Target: enamine deaminase RidA, from the Terrabacteria group.

Target sequence: MERPVNEIVNAPGLAEPVGFAHAVVAGPGRTVYLGGQTAQGPDGRIVGSTVVEQFDVAAGNVVTALAAAGGTPDQLVRMVIYTTAVPEYKASLAELAPVWRKHFGRYYPAVALLGVAALFDEEALVELVGTAVVPG

Starting minibinder sequence: DLNGTLTITVKKGEIVKVKNLAEAFKKLGINQIIPVVDEDADGDEGYLDVFIQFFDKKDNAIKLIDEEVYSEDDEVEVIISVKDGKLTVTLN

Predicted starting complex, target first:
């Protein structure tokens, strides 16, 4: 059977997207709503002290949770990235590019980055909330 | 329209931040270019991941190039040109 693929749709009337898609049109499948992931290690503690270090761990947790639901990173349709450290995040974009490639590949779903006053864990710098559509 | 070319060699594991750009780049709103070369995430032998991010004066990302390049020497020659207002990128 042919595996459905997500369609990236970028609107010509909007500014060109960089590192995200304006819209993703999912193929048929089951919708997976992922819980938010911080850089929480196996013992429940936040691992890493920088945005880049924590993003690496949190992205790995997203992939792990998605795999438990039967999905792979290319099936993500949306990601919301919450951070308490927007200036550091922006200053880290060059370092984050290979981290993104490592976990999610050369694939940029519908992504939003938002600054928040606090995350539940005071040590967390980022929290990633994904949505995927898994065929079958 | 002005013309300009940036040529740099970037090694595996390097992040190179370039700000002193020719006027042709500045006319396109480009204030900084940051090539990043890293080990291929898929582990393909001889391949490198290349990311080139373009930033405006306010440090907003305005363009991203994300490519995979074969290299025998663990480095990539990055050639970025503006000619008649058109930006082109060649990776060797």
């Amino acid at each position: 059977m042919e595996r459905p693929v997500n369609e990236i749709v970028n609107a010509p009337g909007l500014a060109e997207p960089v590192g995200f898609a304006h819209a993703v049109v999912a193929g048929p499948g089951r919708t997976v709503y992922l819980g938010g992931q911080t850089a929480q290690g196996p013992d429940g503690r936040i691992v890493g002290s920088t945005v880049v270090e924590q993003f690496d761990v949190a992205a790995g947790n997203v992939v792990t949770a998605l795999a438990a639901a039967g999905g792979t990173p290319d099936q993500l349709v949306r990601m919301v990235i919450y951070t308490t450290a927007v200036p550091e995040y922006k200053a880290s974009l060059a370092e984050l590019a290979p981290v993104w490639r490592k976990h999610f590949g050369r694939y940029y779903p519908a992504v939003a980055l938002l600054g928040v006053a606090a995350l539940f864990d005071e040590e967390a710098l980022v929290e990633l909330v994904g949505t995927a559509v898994v065929p079958g | 329209d002005l013309n300009g070319t940036l040529t740099i060699t970037v090694k595996k594991g390097e992040i190179v931040k370039v700000k002193n750009l020719a006027e042709a780049f500045k006319k396109l709103g480009i204030n900084q270019i940051i090539p990043v070369v890293d080990e291929d995430a898929d582990g393909d032998e001889g391949y490198l991941d290349v990311f080139i991010q373009f930033f405006d004066k306010k440090d907003n990302a305005i363009k991203l190039i994300d490519e995979e390049v074969y290299s025998e020497d663990d480095e990539v020659e990055v050639i970025i040109s503006v000619k008649d207002g058109k930006l082109t990128v060649t990776l060797n």

Every structure and binding outcome here is a computed prediction, not a measurement.

## Mutant 1

Could V36W/D66Y weaken the modelled interaction with the target?

Prediction: Yes, it likely weakens it greatly, so the starting sequence remains the working design. Binder V36 rests against target A94 and P98, while binder D66 forms a salt bridge with target R106 and a hydrogen bond with Y108. The mutant has no reliable bound pose. Crowding or the lost charge could be responsible.

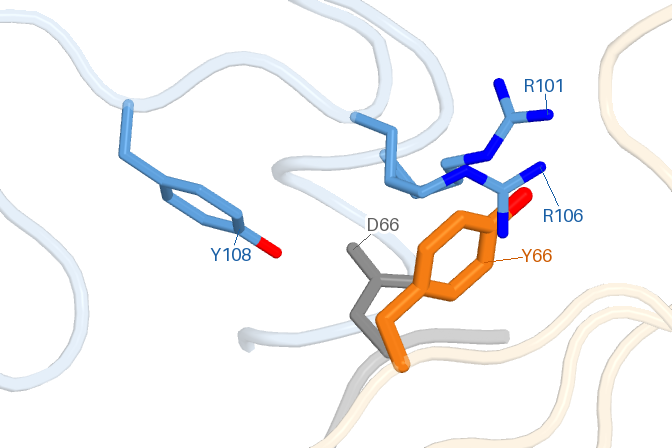
D66Y, overlaid on the earlier pose, shows the old side chain in gray, the new in orange and target R101, R106 and Y108 in blue. Each close-up shows one of several predicted models, with close polar atoms joined by dashes; only those that persist from model to model count as bonds in the text.

## Mutant 2

Does F51L/Q53N gain or lose predicted affinity?

Prediction: It is expected to lose a great deal and is discarded. Binder F51 lies against the target helix at A97, P98 and R101, and binder Q53 hydrogen-bonds to the backbone of target L93. The smaller replacements may fall short of that helix, but the mutant cannot be placed with confidence.

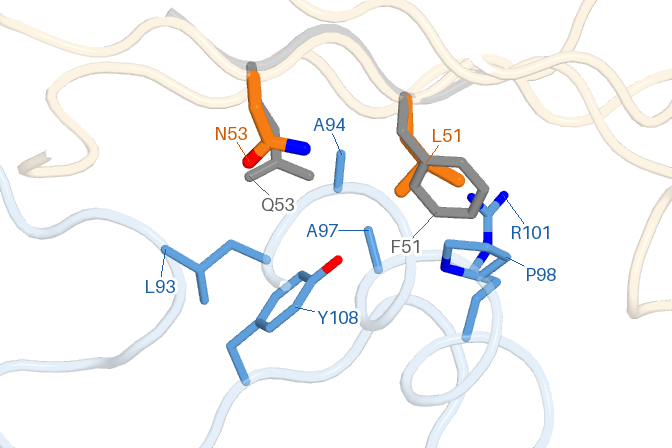
F51L/Q53N is shown with target L93, A94, A97, P98, R101 and Y108.

## Mutant 3

How would you describe the impact of L64F on modelled binding?

Prediction: Positive, most likely, and L64F enters the working design. Binder L64 contacts target Y108, whereas F64 reaches both Y108 and A97. The larger aromatic side chain probably fills the space between them better, outweighing a lost backbone hydrogen bond from binder E67 to target R106.

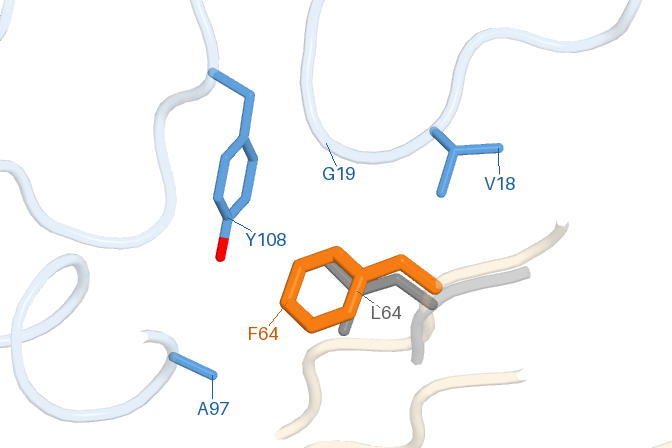
L64F is shown with target V18, G19, A97 and Y108.

## Mutant 4

What is the expected binding outcome of D38L/D59N?

Prediction: Probably much diminished binding, so neither mutation is kept. Binder D38 and D59 only graze target P98 and K90, respectively. L38 presses against target P98 and R101, and N59 hydrogen-bonds to the K90 backbone. However, binder V36, D42 and F51 lose their respective contacts with target A94, R101 and P98, which may cost more than the additions bring.

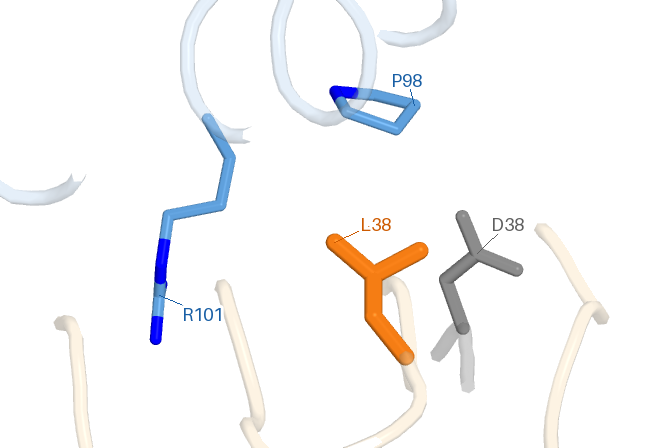
D38L is shown with target P98 and R101.

## Mutant 5

Could Q53F/A61L weaken the predicted interaction?

Prediction: Yes, it likely does, and the working design stands. Binder F53 covers target L93, A94 and A97 but cannot make glutamine's hydrogen bond. L61 settles against target V18, which A61 only brushed. Binder N60 and D42 also lose their links to target K90 and R101, so the added nonpolar contact may not repay the polar losses.

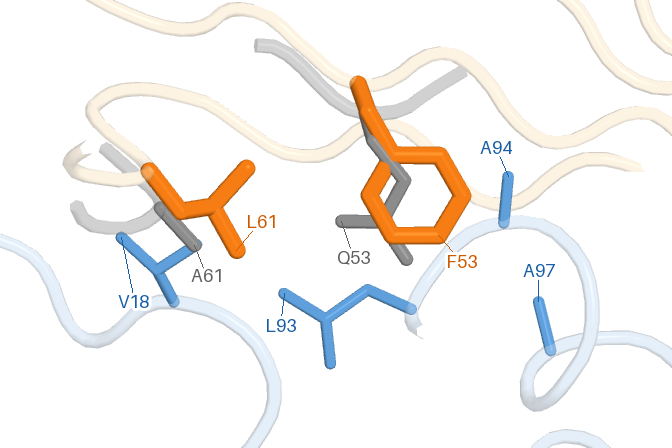
Q53F/A61L is shown with target V18, L93, A94 and A97.

## Mutant 6

Is F64W/E67K expected to gain or lose affinity?

Prediction: It loses modelled affinity sharply and is dropped. Binder W64 retains target Y108 but trades A97 for V18 and G19, suggesting that tryptophan is too large to sit as phenylalanine does. E67K replaces a salt bridge to target R106 with a like charge that scarcely reaches it. Either mutation could explain the decline.

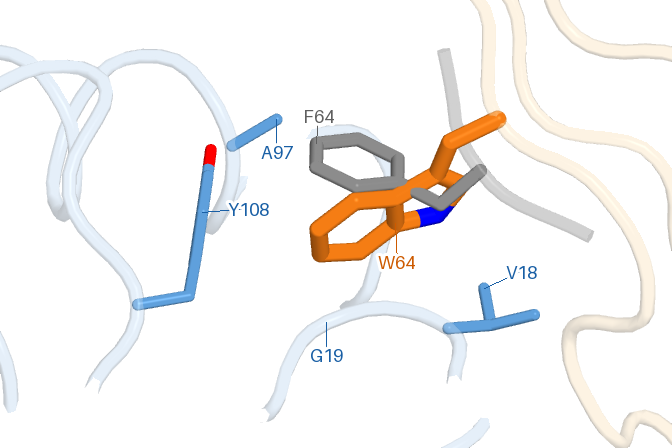
F64W is shown with target V18, G19, A97 and Y108.

## Mutant 7

What impact should I15T/E67F have on computed binding?

Prediction: Negative, most likely, so the pair is set aside. Binder I15 leans on target E95, while the smaller T15 only skims A94 and E95. Uncharged F67 cannot keep the salt bridge to target R106, and binder D66 loses its hydrogen bond to target Y108. Both sites plausibly contribute.

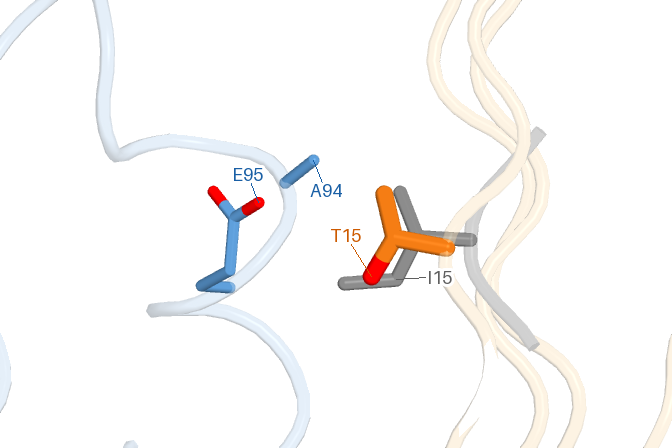
I15T is shown with target A94 and E95.

## Mutant 8

What is the expected binding outcome of D38L alone?

Prediction: Probably greatly diminished binding, and D38 stays. Leucine contacts target P98 more fully than aspartate, yet binder A41 and D42 let go of target R101, and binder V36 leaves target A94. New salt bridges elsewhere do not compensate. A branched, nonpolar residue here may unsettle the neighboring acidic binder loop.

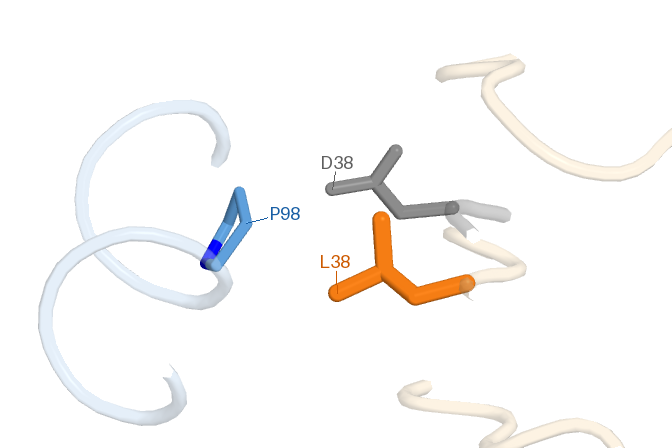
D38L is shown with target P98.

## Mutant 9

Could D38E/D66T weaken the modelled interaction?

Prediction: Yes, weaker binding is expected, and neither mutation carries forward. Binder E38 keeps its charge and meets target P98 more fully. T66 still touches target R106 but lacks aspartate's salt bridge to it and hydrogen bonds with R106 and Y108. That loss seems the likelier cause, though it is not isolated.

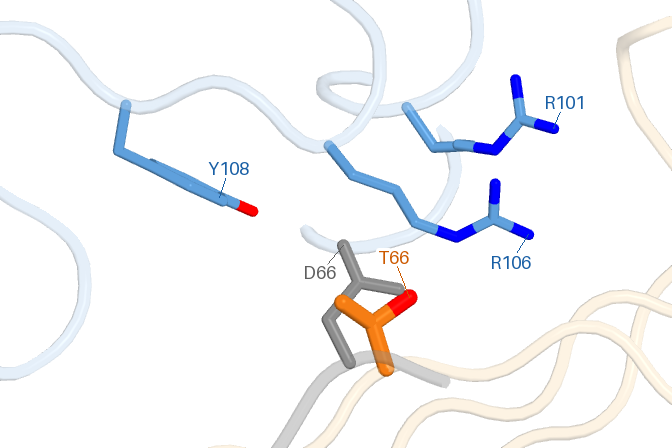
D66T is shown with target R101, R106 and Y108.

## Mutant 10

Does F51I gain or lose predicted affinity?

Prediction: It is expected to lose heavily, so F51 stays. Isoleucine keeps target A97 and R101 but misses P98. Binder A41 and D42 also disengage from target R101, and binder Q53 stops packing against target L93. The broad, flat ring apparently seats the helix in a way that a smaller hydrophobic side chain cannot.

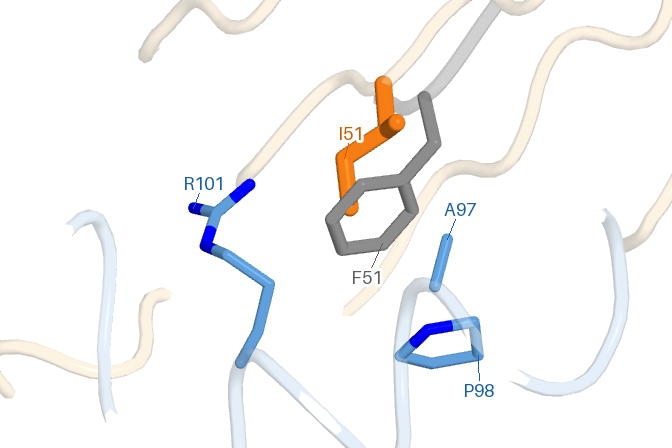
F51I is shown with target A97, P98 and R101.

## Mutant 11

How would you describe the predicted impact of I15N/D66M on binding?

Prediction: Negative, most likely, leaving the working design unchanged. Binder I15 touches target E95, but N15 has no stable partner. M66 preserves packing and a backbone hydrogen bond with target R106 while giving up the salt bridge and the contacts with Y108. Packing alone appears a poor substitute for the carboxylate, although I15N may share the blame.

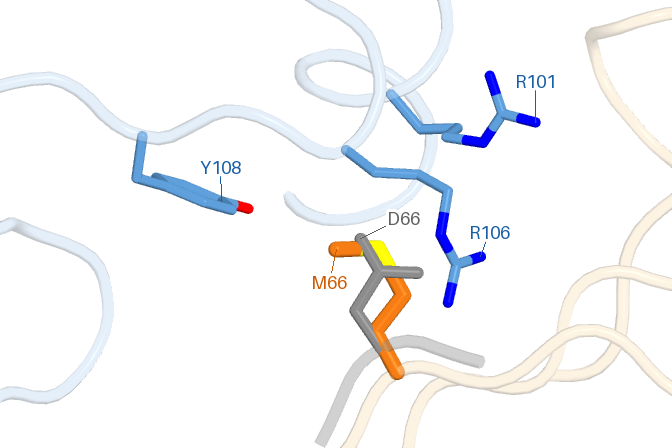
D66M is shown with target R101, R106 and Y108.

## Mutant 12

What is the expected binding outcome of T9I/I34A?

Prediction: Probably improved binding, and both mutations join the working design. Binder position 9 makes no lasting target contact either way, and A34 retains little of I34's contact with target A94. These local contacts do not explain the gain. It may be indirect: binder K17 gains a salt bridge with target E95, and binder K58 a backbone hydrogen bond to target K90.

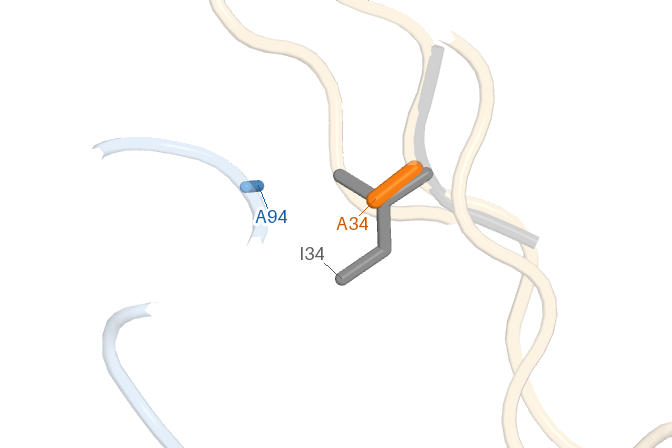
I34A is shown with target A94.

## Mutant 13

Could G4A/D38L weaken the computed interaction?

Prediction: Yes, it likely weakens it severely, and the mutant is rejected. Neither G4 nor A4 in the binder engages the target steadily. L38 adds target R101 to the existing P98 contact, but binder V36 leaves target A94 and P98, and binder A41 leaves R101. Given its result alone, D38L is the probable cause.

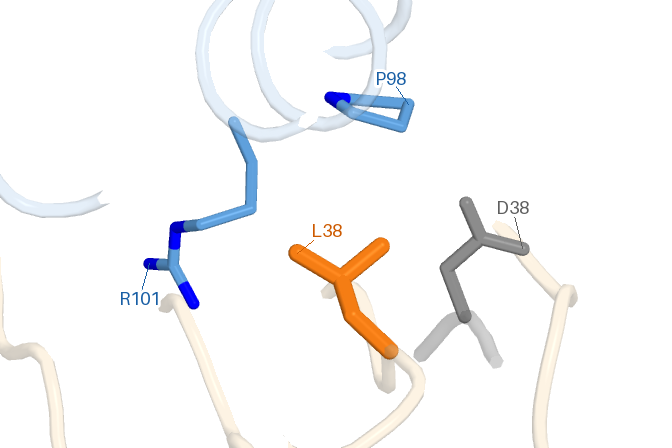
D38L is shown with target P98 and R101.

## Mutant 14

Is F51L/D59T expected to gain or lose affinity?

Prediction: Its modelled affinity falls steeply, so it is not kept. Binder F51 spans target A97, P98 and R101, whereas D59 hardly reaches target K90. No trustworthy pose emerges for the mutant, but the F51I result points to removal of the ring as the main problem.

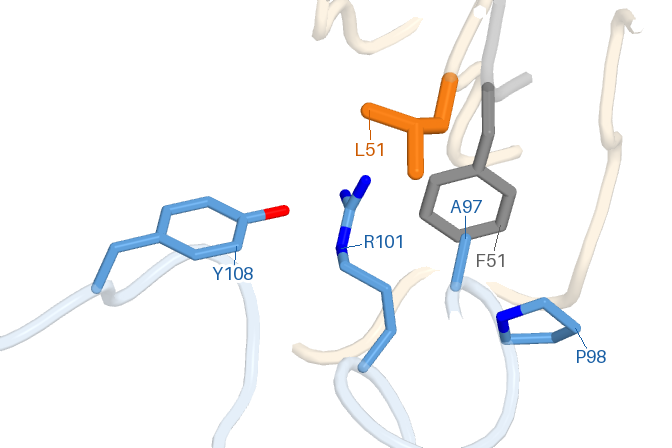
F51L is shown with target A97, P98, R101 and Y108.

## Mutant 15

What impact should Q53V/N60F have on modelled binding?

Prediction: Strongly negative, most likely, and the working design stands. Binder Q53 lies against target L93 and A94 and hydrogen-bonds to the L93 backbone, while N60 hydrogen-bonds to target K90. Valine may be too short, and phenylalanine cannot replace the bond to K90. Without a dependable pose, both explanations remain tentative.

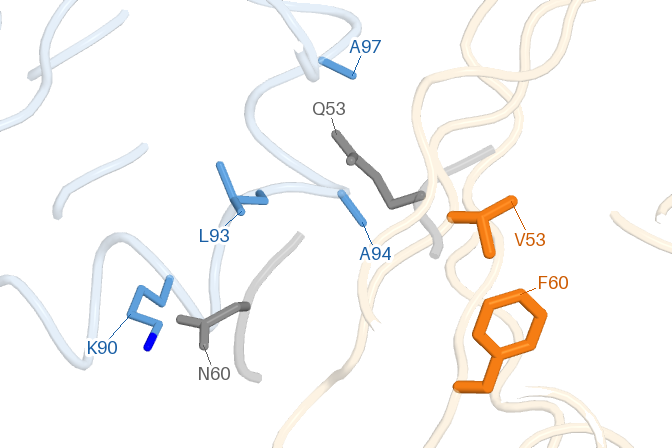
Q53V/N60F is overlaid on the earlier pose with target K90, L93, A94 and A97.

## Mutant 16

What is the expected binding outcome of I15T/D49L?

Prediction: Probably diminished binding, so both mutations are dropped. Binder T15 loosens the contact with target E95, and L49 touches target R101 without aspartate's salt bridge. Binder D66 and E68 pair with R101 as A41 and D42 release it, a rearrangement that apparently does not cover the losses.

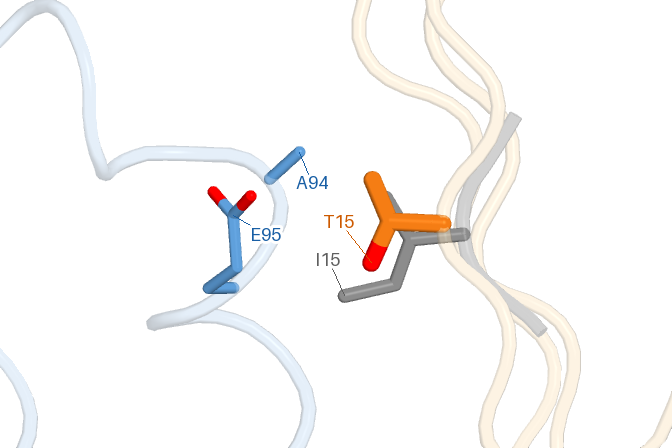
I15T is shown with target A94 and E95.

## Mutant 17

Could Q53M/F55L weaken the predicted interaction?

Prediction: Unlikely; it is expected to strengthen it, and both mutations are kept. Binder M53 stays against target L93 without glutamine's hydrogen bond or A94 contact, and L55 meets L93 more lightly than F55. Binder D59 now rests on target K90. Long, flexible methionine may suit the nonpolar L93, but the contacts do not clearly explain the gain, and neither mutation can be credited alone.

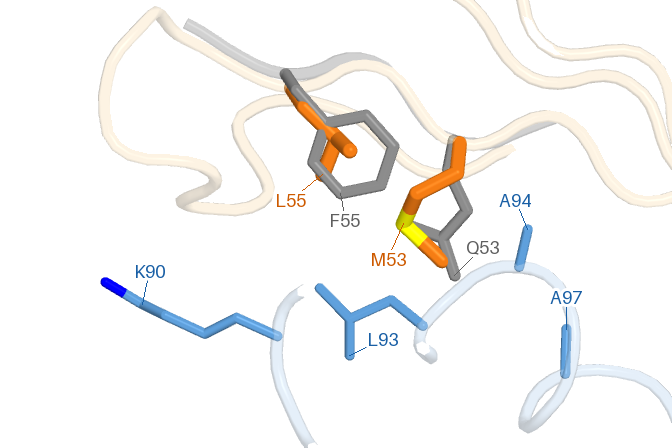
Q53M/F55L is shown with target K90, L93, A94 and A97.

## What this target wants

The best design is mutant 17, which carries T9I/I34A/Q53M/F55L/L64F. It is predicted to bind far better than the starting design, with a confidently modelled interface.

Final sequence: DLNGTLTIIVKKGEIVKVKNLAEAFKKLGINQIAPVVDEDADGDEGYLDVFIMFLDKKDNAIKFIDEEVYSEDDEVEVIISVKDGKLTVTLN

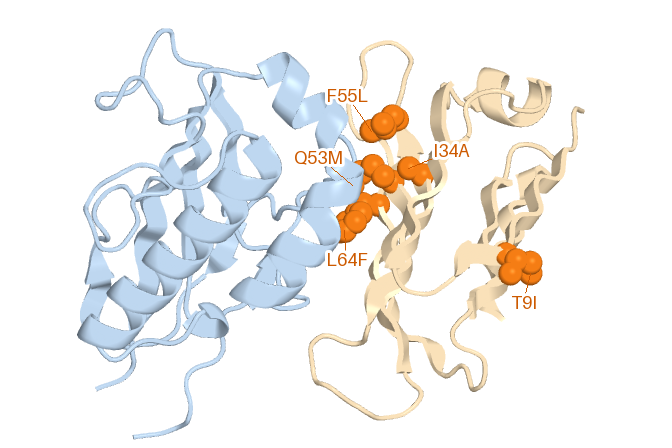
The final complex shows the target in pale blue, the binder in pale orange and the side chains that differ from the start as orange spheres.

The predictions favor a nonpolar binder sheet against the target helix. Binder V36 covers target A94 and P98, F51 covers A97, P98 and R101, and F64 bridges A97 and Y108. Single mutations support phenylalanine at both 51 and 64. Binder position 53 appears to suit a long, flexible side chain beside target L93, with the hydrogen bond optional.

Around this center, they favor acidic binder residues facing the target's arginines: D40, D42 and D49 at R101, and D66 at R106 and neighboring Y108. Binder I15 and K17 meet target E95, and the binder loop from K58 to N60 holds target K90. Smaller residues at binder positions 34 and 55 are accommodated in the pairs tried.

The predictions most clearly disfavor leucine at binder position 38 and smaller aliphatic residues at 51. Paired mutations also argue against tryptophan at 64, small polar residues at 15, and removing the acids at 49, 66 or 67. Extra hydrophobic contact tends to be a poor trade when it displaces several neighboring interactions.